The binder covers a face of a bacterial cold-shock protein where β-strands display a patch of aromatic side chains, bordered by loops rich in charged and polar residues.

Target: MSKGTVKWFNNQKGYGFICDEEGNDLFVHYSGIVSEMEYKTLKEGAEVEYEVSEGDKGPQAVNVKAV

Starting antibody Fv: VH: EVKLEESGGGLVQPGGSMKLSCVASGFTLKNSIINWVRQSPEKGLEWVAEILVSAYPSGTHYAESVKGRFTISRDDSKSSVYLQMNNLRPEDTGIYYCTRLEHSYFDYWGQGTLVTVSA VL: DIVLTQSPASLAVSLGQRATISCRASESLGDNSRQRLNWFQQKPGQPPKLLIYSGSNLHSGVPARFSGSGSGTDFSLNIHPMEEDDIAMYFCQQTQGEEDTFGGGTKLEIK

Backbone model:
């Protein structure tokens, strides 16, 4: 479990970045957002919890939810 | 220092093919989103294609005018992004820039490479 | 696609005076707190350079004489005081729609 703030999110394209507590940017795709709503989005500036999915291809945020 | 450097442009006949390269330095390419934007006197600036971070390999997007003809790809081991352009048309003529999407804006642009599609 | 209409197409301004460039969008580019409109400067033989993001935020290293304003569908770039280094083309860009689009550009000259 990690915490961060939504840096920006493009609703039309379905992706953006989260800024972690250390100031690093982490990619998020809408498929990694946990939401009851059909249309999964993030509001710029929202506080979120997430997990980091990491491998040879690099990190991204998954299981992202607003707090 | 962040740098993007395009190459591979030139003269090509309609229906031909060309592959552009964009070499990145000064940042970690695999964690970056790269776009191609072209510029011509007739149409001005036009977004062409986008490739998302390497962790999301299905993340390619294309302008409707190039969909099916252009393919964007990346090779992180060479710090490079490519644009394969097939079935070229005169209206594809222009200066092609690779640019980094930071936040929601293009913060660094290469110097561009000229593509001329002419009989 | 969202169409951006810039006006004027060409503008001549005396040194030290105010230059104002308009960009009008065919649809709203955001709400009161966030506007998905950027401004770029382009000098001959060079790539575009980011000046203003999200309607009114200065990009790092851009002089304070540049400012952006507006919301919804009507946006302006202001340059005051006008300096010789500001002779360039200026473009607006929207990032609200499915495809990014750019304005047609405004040529800024010294009167």

Residues are numbered sequentially along each chain, not by an antibody scheme. Each mutant is made from the current lead, the best design so far, and compared with it. All structures and outcomes come from computational predictions of the interface, not from measurements.

## Mutant 1

Heavy-chain L101 rests against target W8 and Y15, heavy-chain S104 grazes W8, and light-chain G97 grazes target Q12. Would you rate L101→A, S104→I and G97→P together as positive, negative or null for affinity?

Result: Strongly negative, by prediction. No reliable binding pose emerges. Alanine may leave the aromatic rings uncovered, though either accompanying substitution could also distort its loop.

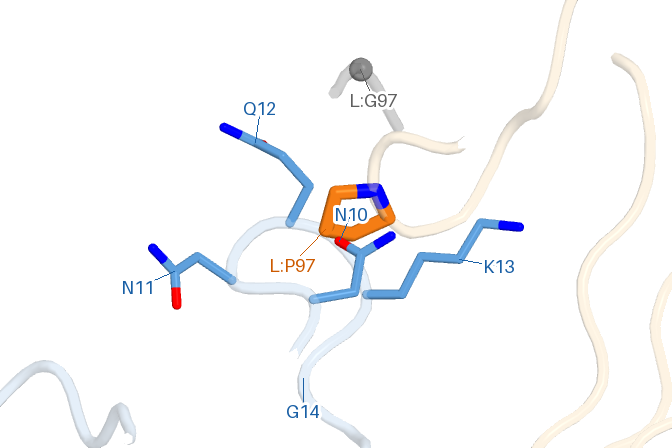
Light-chain G97→P overlaid on the lead's pose, with the old residue gray, the new one orange, and target N10 through G14 blue. These views use one predicted model apiece and draw its polar contacts as dashes; the text goes by what most predictions agree on, which may be fewer bonds.

## Mutant 2

Heavy-chain E102 forms a salt bridge with target K7 but sits near the like-charged target D25. Is E102→Y predicted to strengthen or weaken binding?

Result: Predicted to weaken it greatly. The antibody cannot be placed with confidence. In this design, attraction to target K7 seems to outweigh repulsion from D25, or the ring may simply not fit.

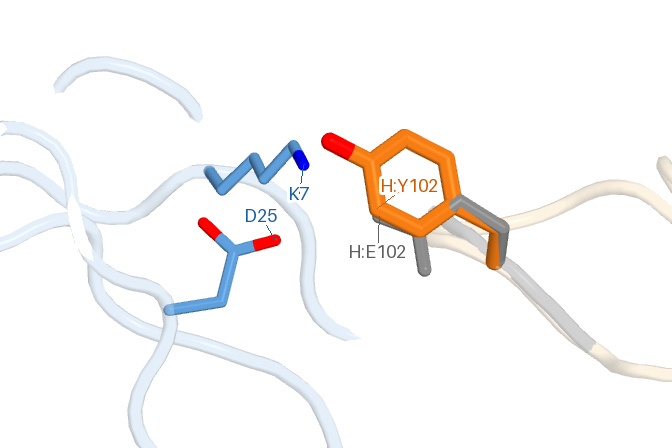
Heavy-chain E102→Y near target K7 and D25, overlaid on the lead's pose.

## Mutant 3

Heavy-chain V53 contacts target F27, while heavy-chain E102 pairs with target K7. What consequence do V53→L and E102→D have for binding?

Result: Predicted binding becomes much weaker, and the pose is uncertain. Both substitutions preserve chemical character, suggesting that size matters: aspartate may fall short of the lysine, or leucine may crowd the ring.

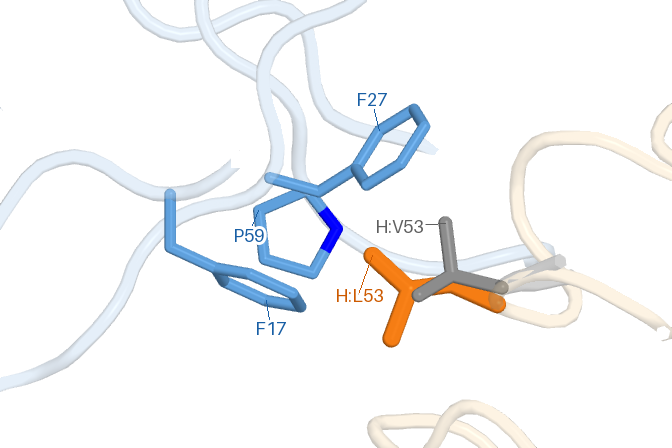
Heavy-chain V53→L near target F17, F27 and P59, overlaid on the lead's pose.

## Mutant 4

Heavy-chain I33 lies against target Y15, F17 and F27, heavy-chain S104 brushes target W8, and light-chain R34 forms a salt bridge with target E44. Claim: a mutant with I33→V, S104→G and R34→T binds about as well as the current lead. True or false?

Result: False; it is predicted to bind far worse. Without a dependable pose, reduced hydrophobic contact and the missing positive charge are only possible causes.

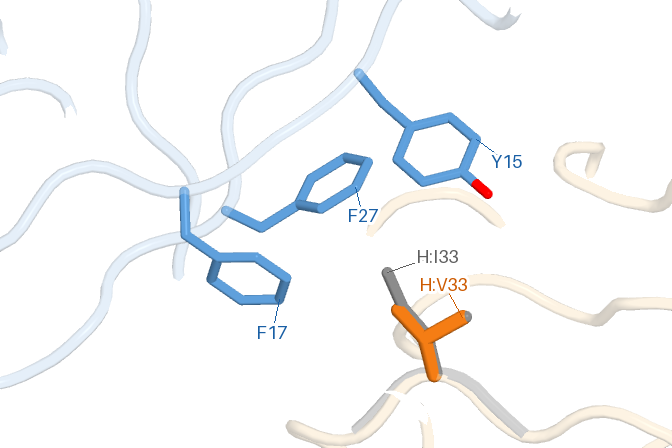
Heavy-chain I33→V near target Y15, F17 and F27, overlaid on the lead's pose.

## Mutant 5

On the heavy chain, L52 touches target Y15 and F27, S54 touches target K57, and L101 touches target W8 and Y15. Is binding better after L52→F, S54→R and L101→V, or not?

Result: Not; it is predicted to be far worse. No convincing complex forms. Reshaping the leucine contacts may spoil the fit, and arginine could repel target K57.

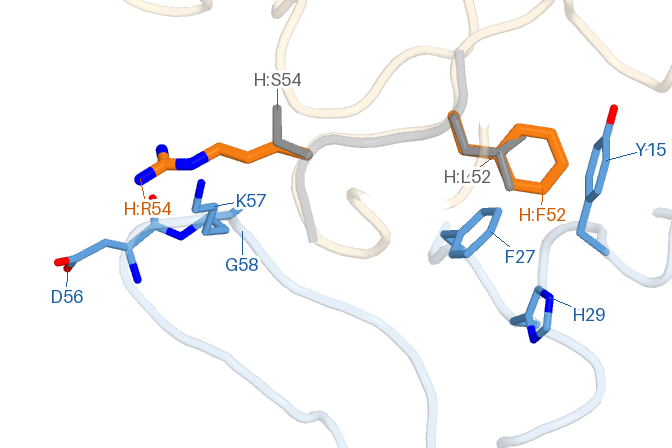
Heavy-chain L52→F and S54→R near target Y15, F27 and K57, overlaid on the lead's pose.

## Mutant 6

Heavy-chain H103 lies against target K7 and W8. Light-chain S33 has no steady contact, and light-chain T95 just reaches target N10. Are H103→D, S33→E and T95→N together positive, negative or null for affinity?

Result: Positive, by prediction, and all three are carried forward. Heavy-chain D103 touches target W8 and makes a backbone hydrogen bond to it. Light-chain N95 hydrogen-bonds to target N10 through both backbone and side chain, and light-chain R36 now touches N10 too. Light-chain E33 finds no steady partner, and heavy-chain E50 loses its salt bridge to target K13. The added hydrogen bonds plausibly explain the gain, but no substitution can be credited alone.

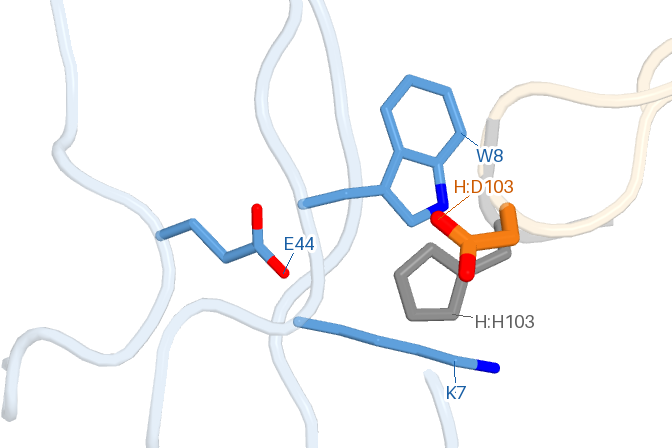
Heavy-chain H103→D with target K7, W8 and E44.

## Mutant 7

On the heavy chain, N31 skims target F17 and P59, V53 contacts target F27, and D103 bonds to target W8. Are N31→I, V53→T and D103→G together predicted to strengthen or weaken binding?

Result: Predicted to weaken it greatly. The new I31 and G103 make only glancing contacts, and T53 has no steady one. Contacts appear elsewhere, including heavy-chain E50's bridge to target K13, but apparently cannot offset the looser hold on target W8 and F27.

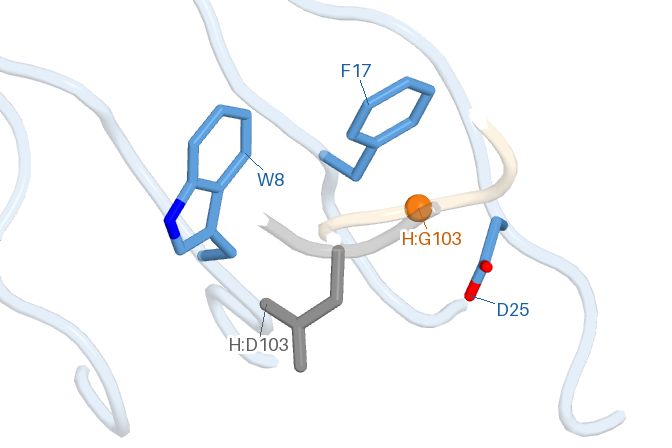
Heavy-chain D103→G with target W8, F17 and D25.

## Mutant 8

Heavy-chain I33, in CDR-H1, nestles against target Y15, F17 and F27. What consequence does I33→F have for binding?

Result: Modelled binding becomes much weaker. Phenylalanine keeps those partners and adds target W8, but heavy-chain E50, S54 and A55 lose their packing against target Y15, K57 and Q60, respectively. The larger ring probably props CDR-H2 away from the surface.

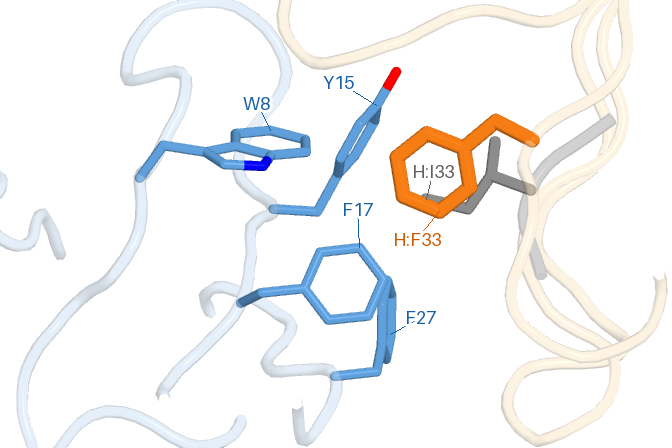
Heavy-chain I33→F with target W8, Y15, F17 and F27.

## Mutant 9

The backbone of heavy-chain A55 hydrogen-bonds to target K57 and Q60, and light-chain D31 hydrogen-bonds to target N11. Claim: A55→V with D31→N leaves binding about equal to the current lead's. True or false?

Result: False; predicted binding is far worse. Valine touches target K57, G58 and Q60 but loses the backbone bond to K57, while asparagine lets go of target N11. The extra bulk seems a poor trade for these hydrogen bonds.

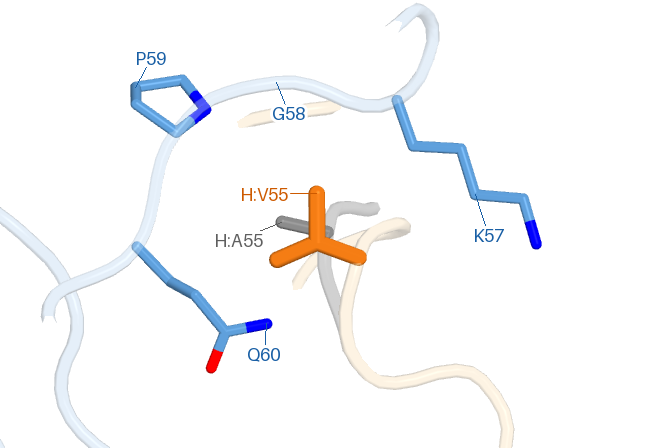
Heavy-chain A55→V with target K57 through Q60.

## Mutant 10

Heavy-chain V53 and L101 touch target F27 and W8, respectively, and heavy-chain A55 bonds to target K57 and Q60. Is binding better after V53→Y, A55→T and L101→Y, or not?

Result: Not; it is expected to be far worse. No trustworthy pose is found. Each substitution enlarges a residue already against the target, so crowding is a reasonable guess.

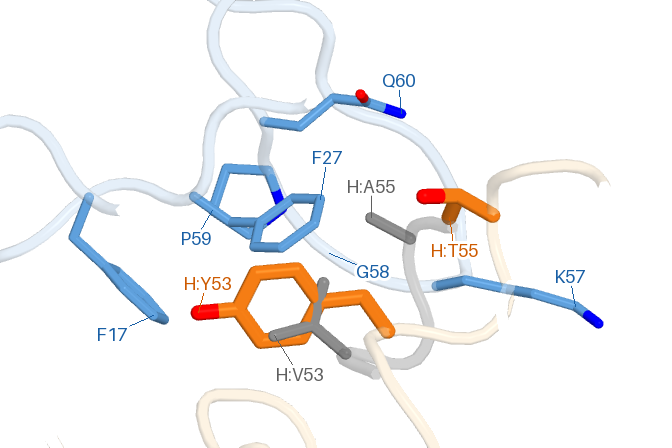
Heavy-chain A55→T and V53→Y near target F27, K57 and Q60, overlaid on the lead's pose.

## Mutant 11

Heavy-chain L52 covers target Y15 and F27, heavy-chain S54 meets target K57, and light-chain D31 bonds to target N11. Would you rate L52→A, S54→N and D31→Q together as positive, negative or null for affinity?

Result: Strongly negative, as computed. The pose is unreliable. Alanine could leave a gap over the aromatic rings, although the polar substitutions may share the blame.

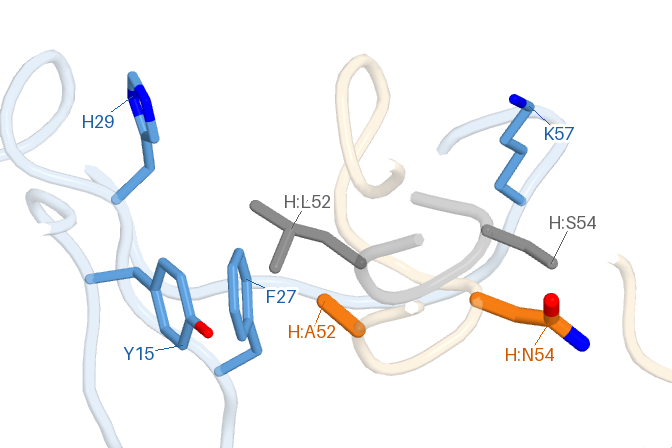
Heavy-chain L52→A and S54→N with target Y15, F27, H29 and K57.

## Mutant 12

Heavy-chain S104, in CDR-H3, only brushes target W8. Is S104→G alone predicted to strengthen or weaken binding?

Result: Predicted to strengthen it, and this becomes the current lead. Glycine still only brushes target W8, but the salt bridge to target K7 passes from heavy-chain E102 to D103, which also nears the like-charged target D25. Light-chain D31 gains a bond to the backbone of target N11. Glycine probably lets the loop settle differently, so Mutant 4's loss likely reflects its other substitutions or its earlier background.

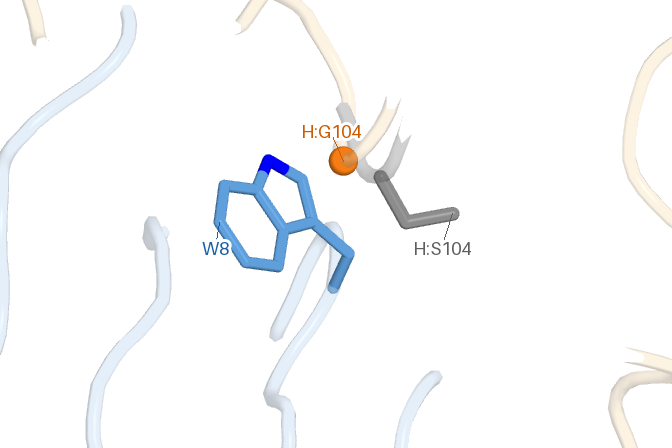
Heavy-chain S104→G with target W8.

## Mutant 13

Heavy-chain P57 has no lasting target contact, and light-chain E33 now grazes target K43. What consequence do P57→D and E33→W have for binding?

Result: Predicted binding becomes much weaker. Aspartate forms a salt bridge with target K57 and tryptophan leans on target K43, but light-chain D31 loses its hydrogen bonds and packing with target N11. Tryptophan may displace CDR-L1, or removing proline may loosen CDR-H2.

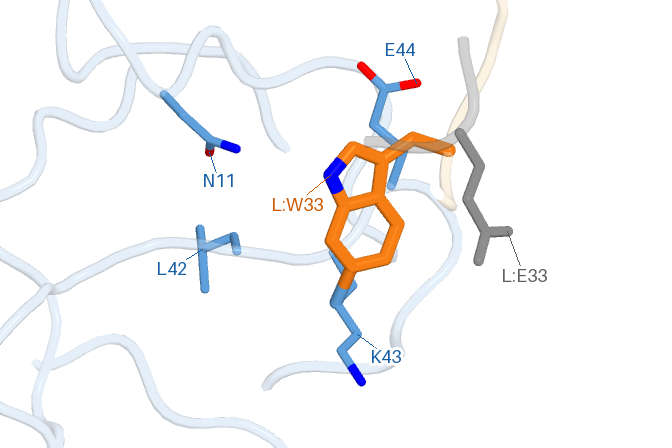
Light-chain E33→W with target N11, L42, K43 and E44.

## Mutant 14

Light-chain N32 hydrogen-bonds to the backbone of target F9, L42 and E44, and touches K43 and E44. Claim: the N32→Y mutant and the current lead bind about equally. True or false?

Result: False; the mutant is predicted to bind worse. Tyrosine makes no steady contact, and heavy-chain I33 slips off target F27. A compact amide can both donate and accept hydrogen bonds, in a space that the long ring probably cannot enter.

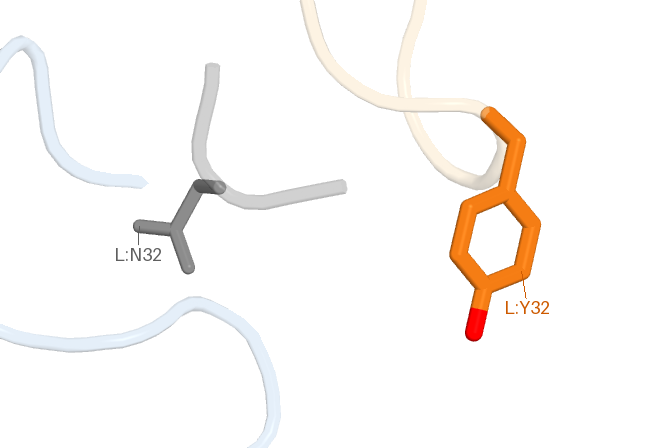
Light-chain N32→Y, with the lead overlaid on the mutant's pose and no target residue close enough to draw.

## Mutant 15

Heavy-chain I33 contacts target Y15, F17 and F27, heavy-chain G104 skims target W8, and light-chain R34 pairs with target E44. Is binding better after I33→V, G104→T and R34→Q, or not?

Result: Not; computed binding is far worse. Valine no longer reaches target F27, glutamine only grazes target E44, and the bridge to target K7 reverts from heavy-chain D103 to E102. Any of these could contribute, and Mutant 4 likewise shortened the isoleucine and removed the arginine.

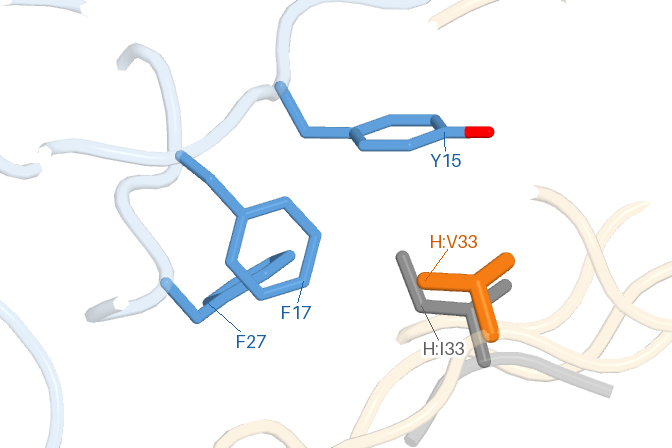
Heavy-chain I33→V with target Y15, F17 and F27.

## Mutant 16

Light-chain D100, in CDR-L3, forms a salt bridge with target K13. Is D100→H positive, negative or null for affinity?

Result: Strongly negative, by prediction. Histidine hardly meets target K13, and light-chain D31 and N32 lose bonds to the target backbone. Heavy-chain E50 picks up a bridge to that lysine without rescuing the design, suggesting that the position of the negative charge matters.

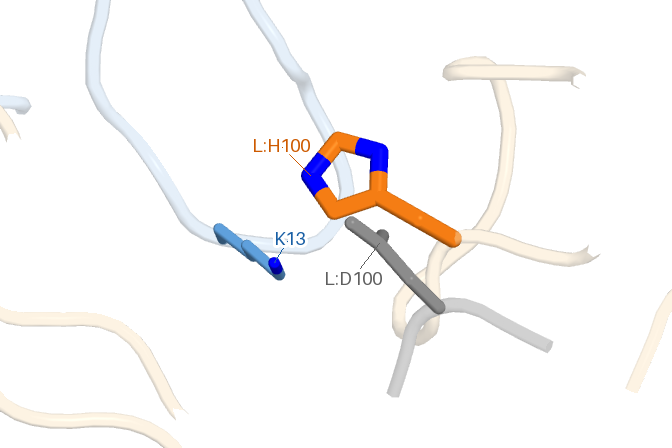
Light-chain D100→H with target K13.

## Mutant 17

Heavy-chain Y56 touches target F27 and H29 and hydrogen-bonds to H29. Light-chain R36 bonds to the backbone of target F9, touches target N10 and forms a salt bridge with target E44. Is Y56→F with R36→W predicted to strengthen or weaken binding?

Result: Predicted to strengthen it, and both are carried forward. Those polar bonds disappear, but phenylalanine stays against target F27 and H29, and tryptophan lies on target F9 and N10. Light-chain N32 gains a hydrogen bond to target N11, and light-chain E33 reaches target E44. Aromatic packing and a resettled CDR-L1 may outweigh the losses, though neither substitution is tested alone.

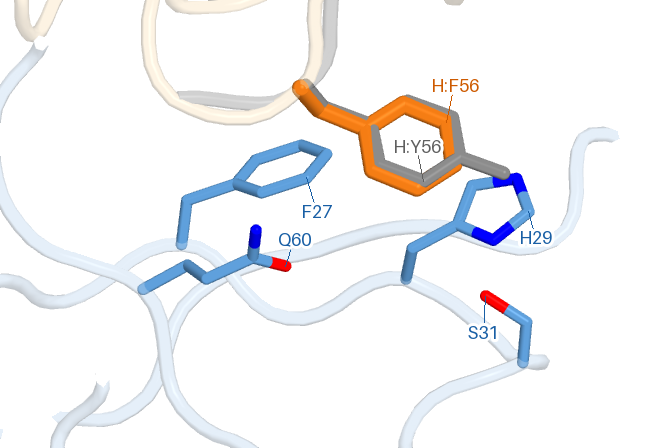
Heavy-chain Y56→F with target F27, H29, S31 and Q60.

## Mutant 18

On the heavy chain, L52 covers target Y15 and F27, F56 covers target F27 and H29, and L101 covers target W8 and Y15. What consequence do L52→G, F56→V and L101→R have for binding?

Result: Predicted binding becomes much weaker, with no credible pose. Removing hydrophobic bulk while bringing a charge to the aromatic patch probably undermines the core of the interface.

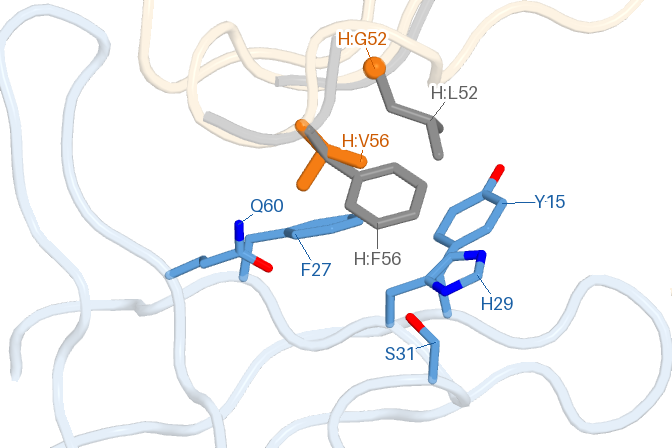
Heavy-chain F56→V and L52→G near target Y15, F27 and H29, overlaid on the lead's pose.

## What the predictions favor

The best design is Mutant 17, predicted to bind far better than the start, with a confidently modelled interface. It carries heavy-chain Y56→F, H103→D and S104→G, and light-chain S33→E, R36→W and T95→N.

Final design: VH: EVKLEESGGGLVQPGGSMKLSCVASGFTLKNSIINWVRQSPEKGLEWVAEILVSAFPSGTHYAESVKGRFTISRDDSKSSVYLQMNNLRPEDTGIYYCTRLEDGYFDYWGQGTLVTVSA VL: DIVLTQSPASLAVSLGQRATISCRASESLGDNERQWLNWFQQKPGQPPKLLIYSGSNLHSGVPARFSGSGSGTDFSLNIHPMEEDDIAMYFCQQNQGEEDTFGGGTKLEIK

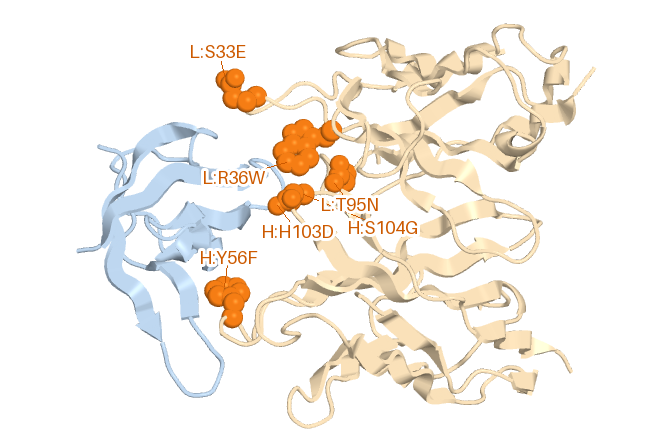
The final complex, with the target pale blue, the binder pale orange, and side chains that differ from the start as orange spheres.

Over target W8, Y15, F17 and F27, the predictions favor closely fitted hydrophobic side chains: aliphatic ones at heavy-chain I33, L52, V53 and L101, and a ring at heavy-chain F56. Small residues suit heavy-chain A55, whose backbone bonds to target K57 and Q60, and heavy-chain G104, which seems to act through loop shape.

Around that core, they favor complementary charges, with light-chain D100 facing target K13, heavy-chain D103 facing target K7, and light-chain R34 facing target E44. Short polar residues at light-chain D31, N32 and N95 supply hydrogen bonds along target F9 to N11, beside the aromatic light-chain W36. Single substitutions support the choices at heavy-chain I33 and G104 and light-chain N32 and D100, and at heavy-chain E102 in the starting design; the rest rely on contacts and combined changes.

The predictions argue against enlarging or trimming the aliphatic core, removing the acid at light-chain 100, or adding bulk that displaces CDR-L1 hydrogen bonds. A new contact is not enough by itself: the bridge from heavy-chain E50 to target K13 returns in several mutants predicted to bind worse.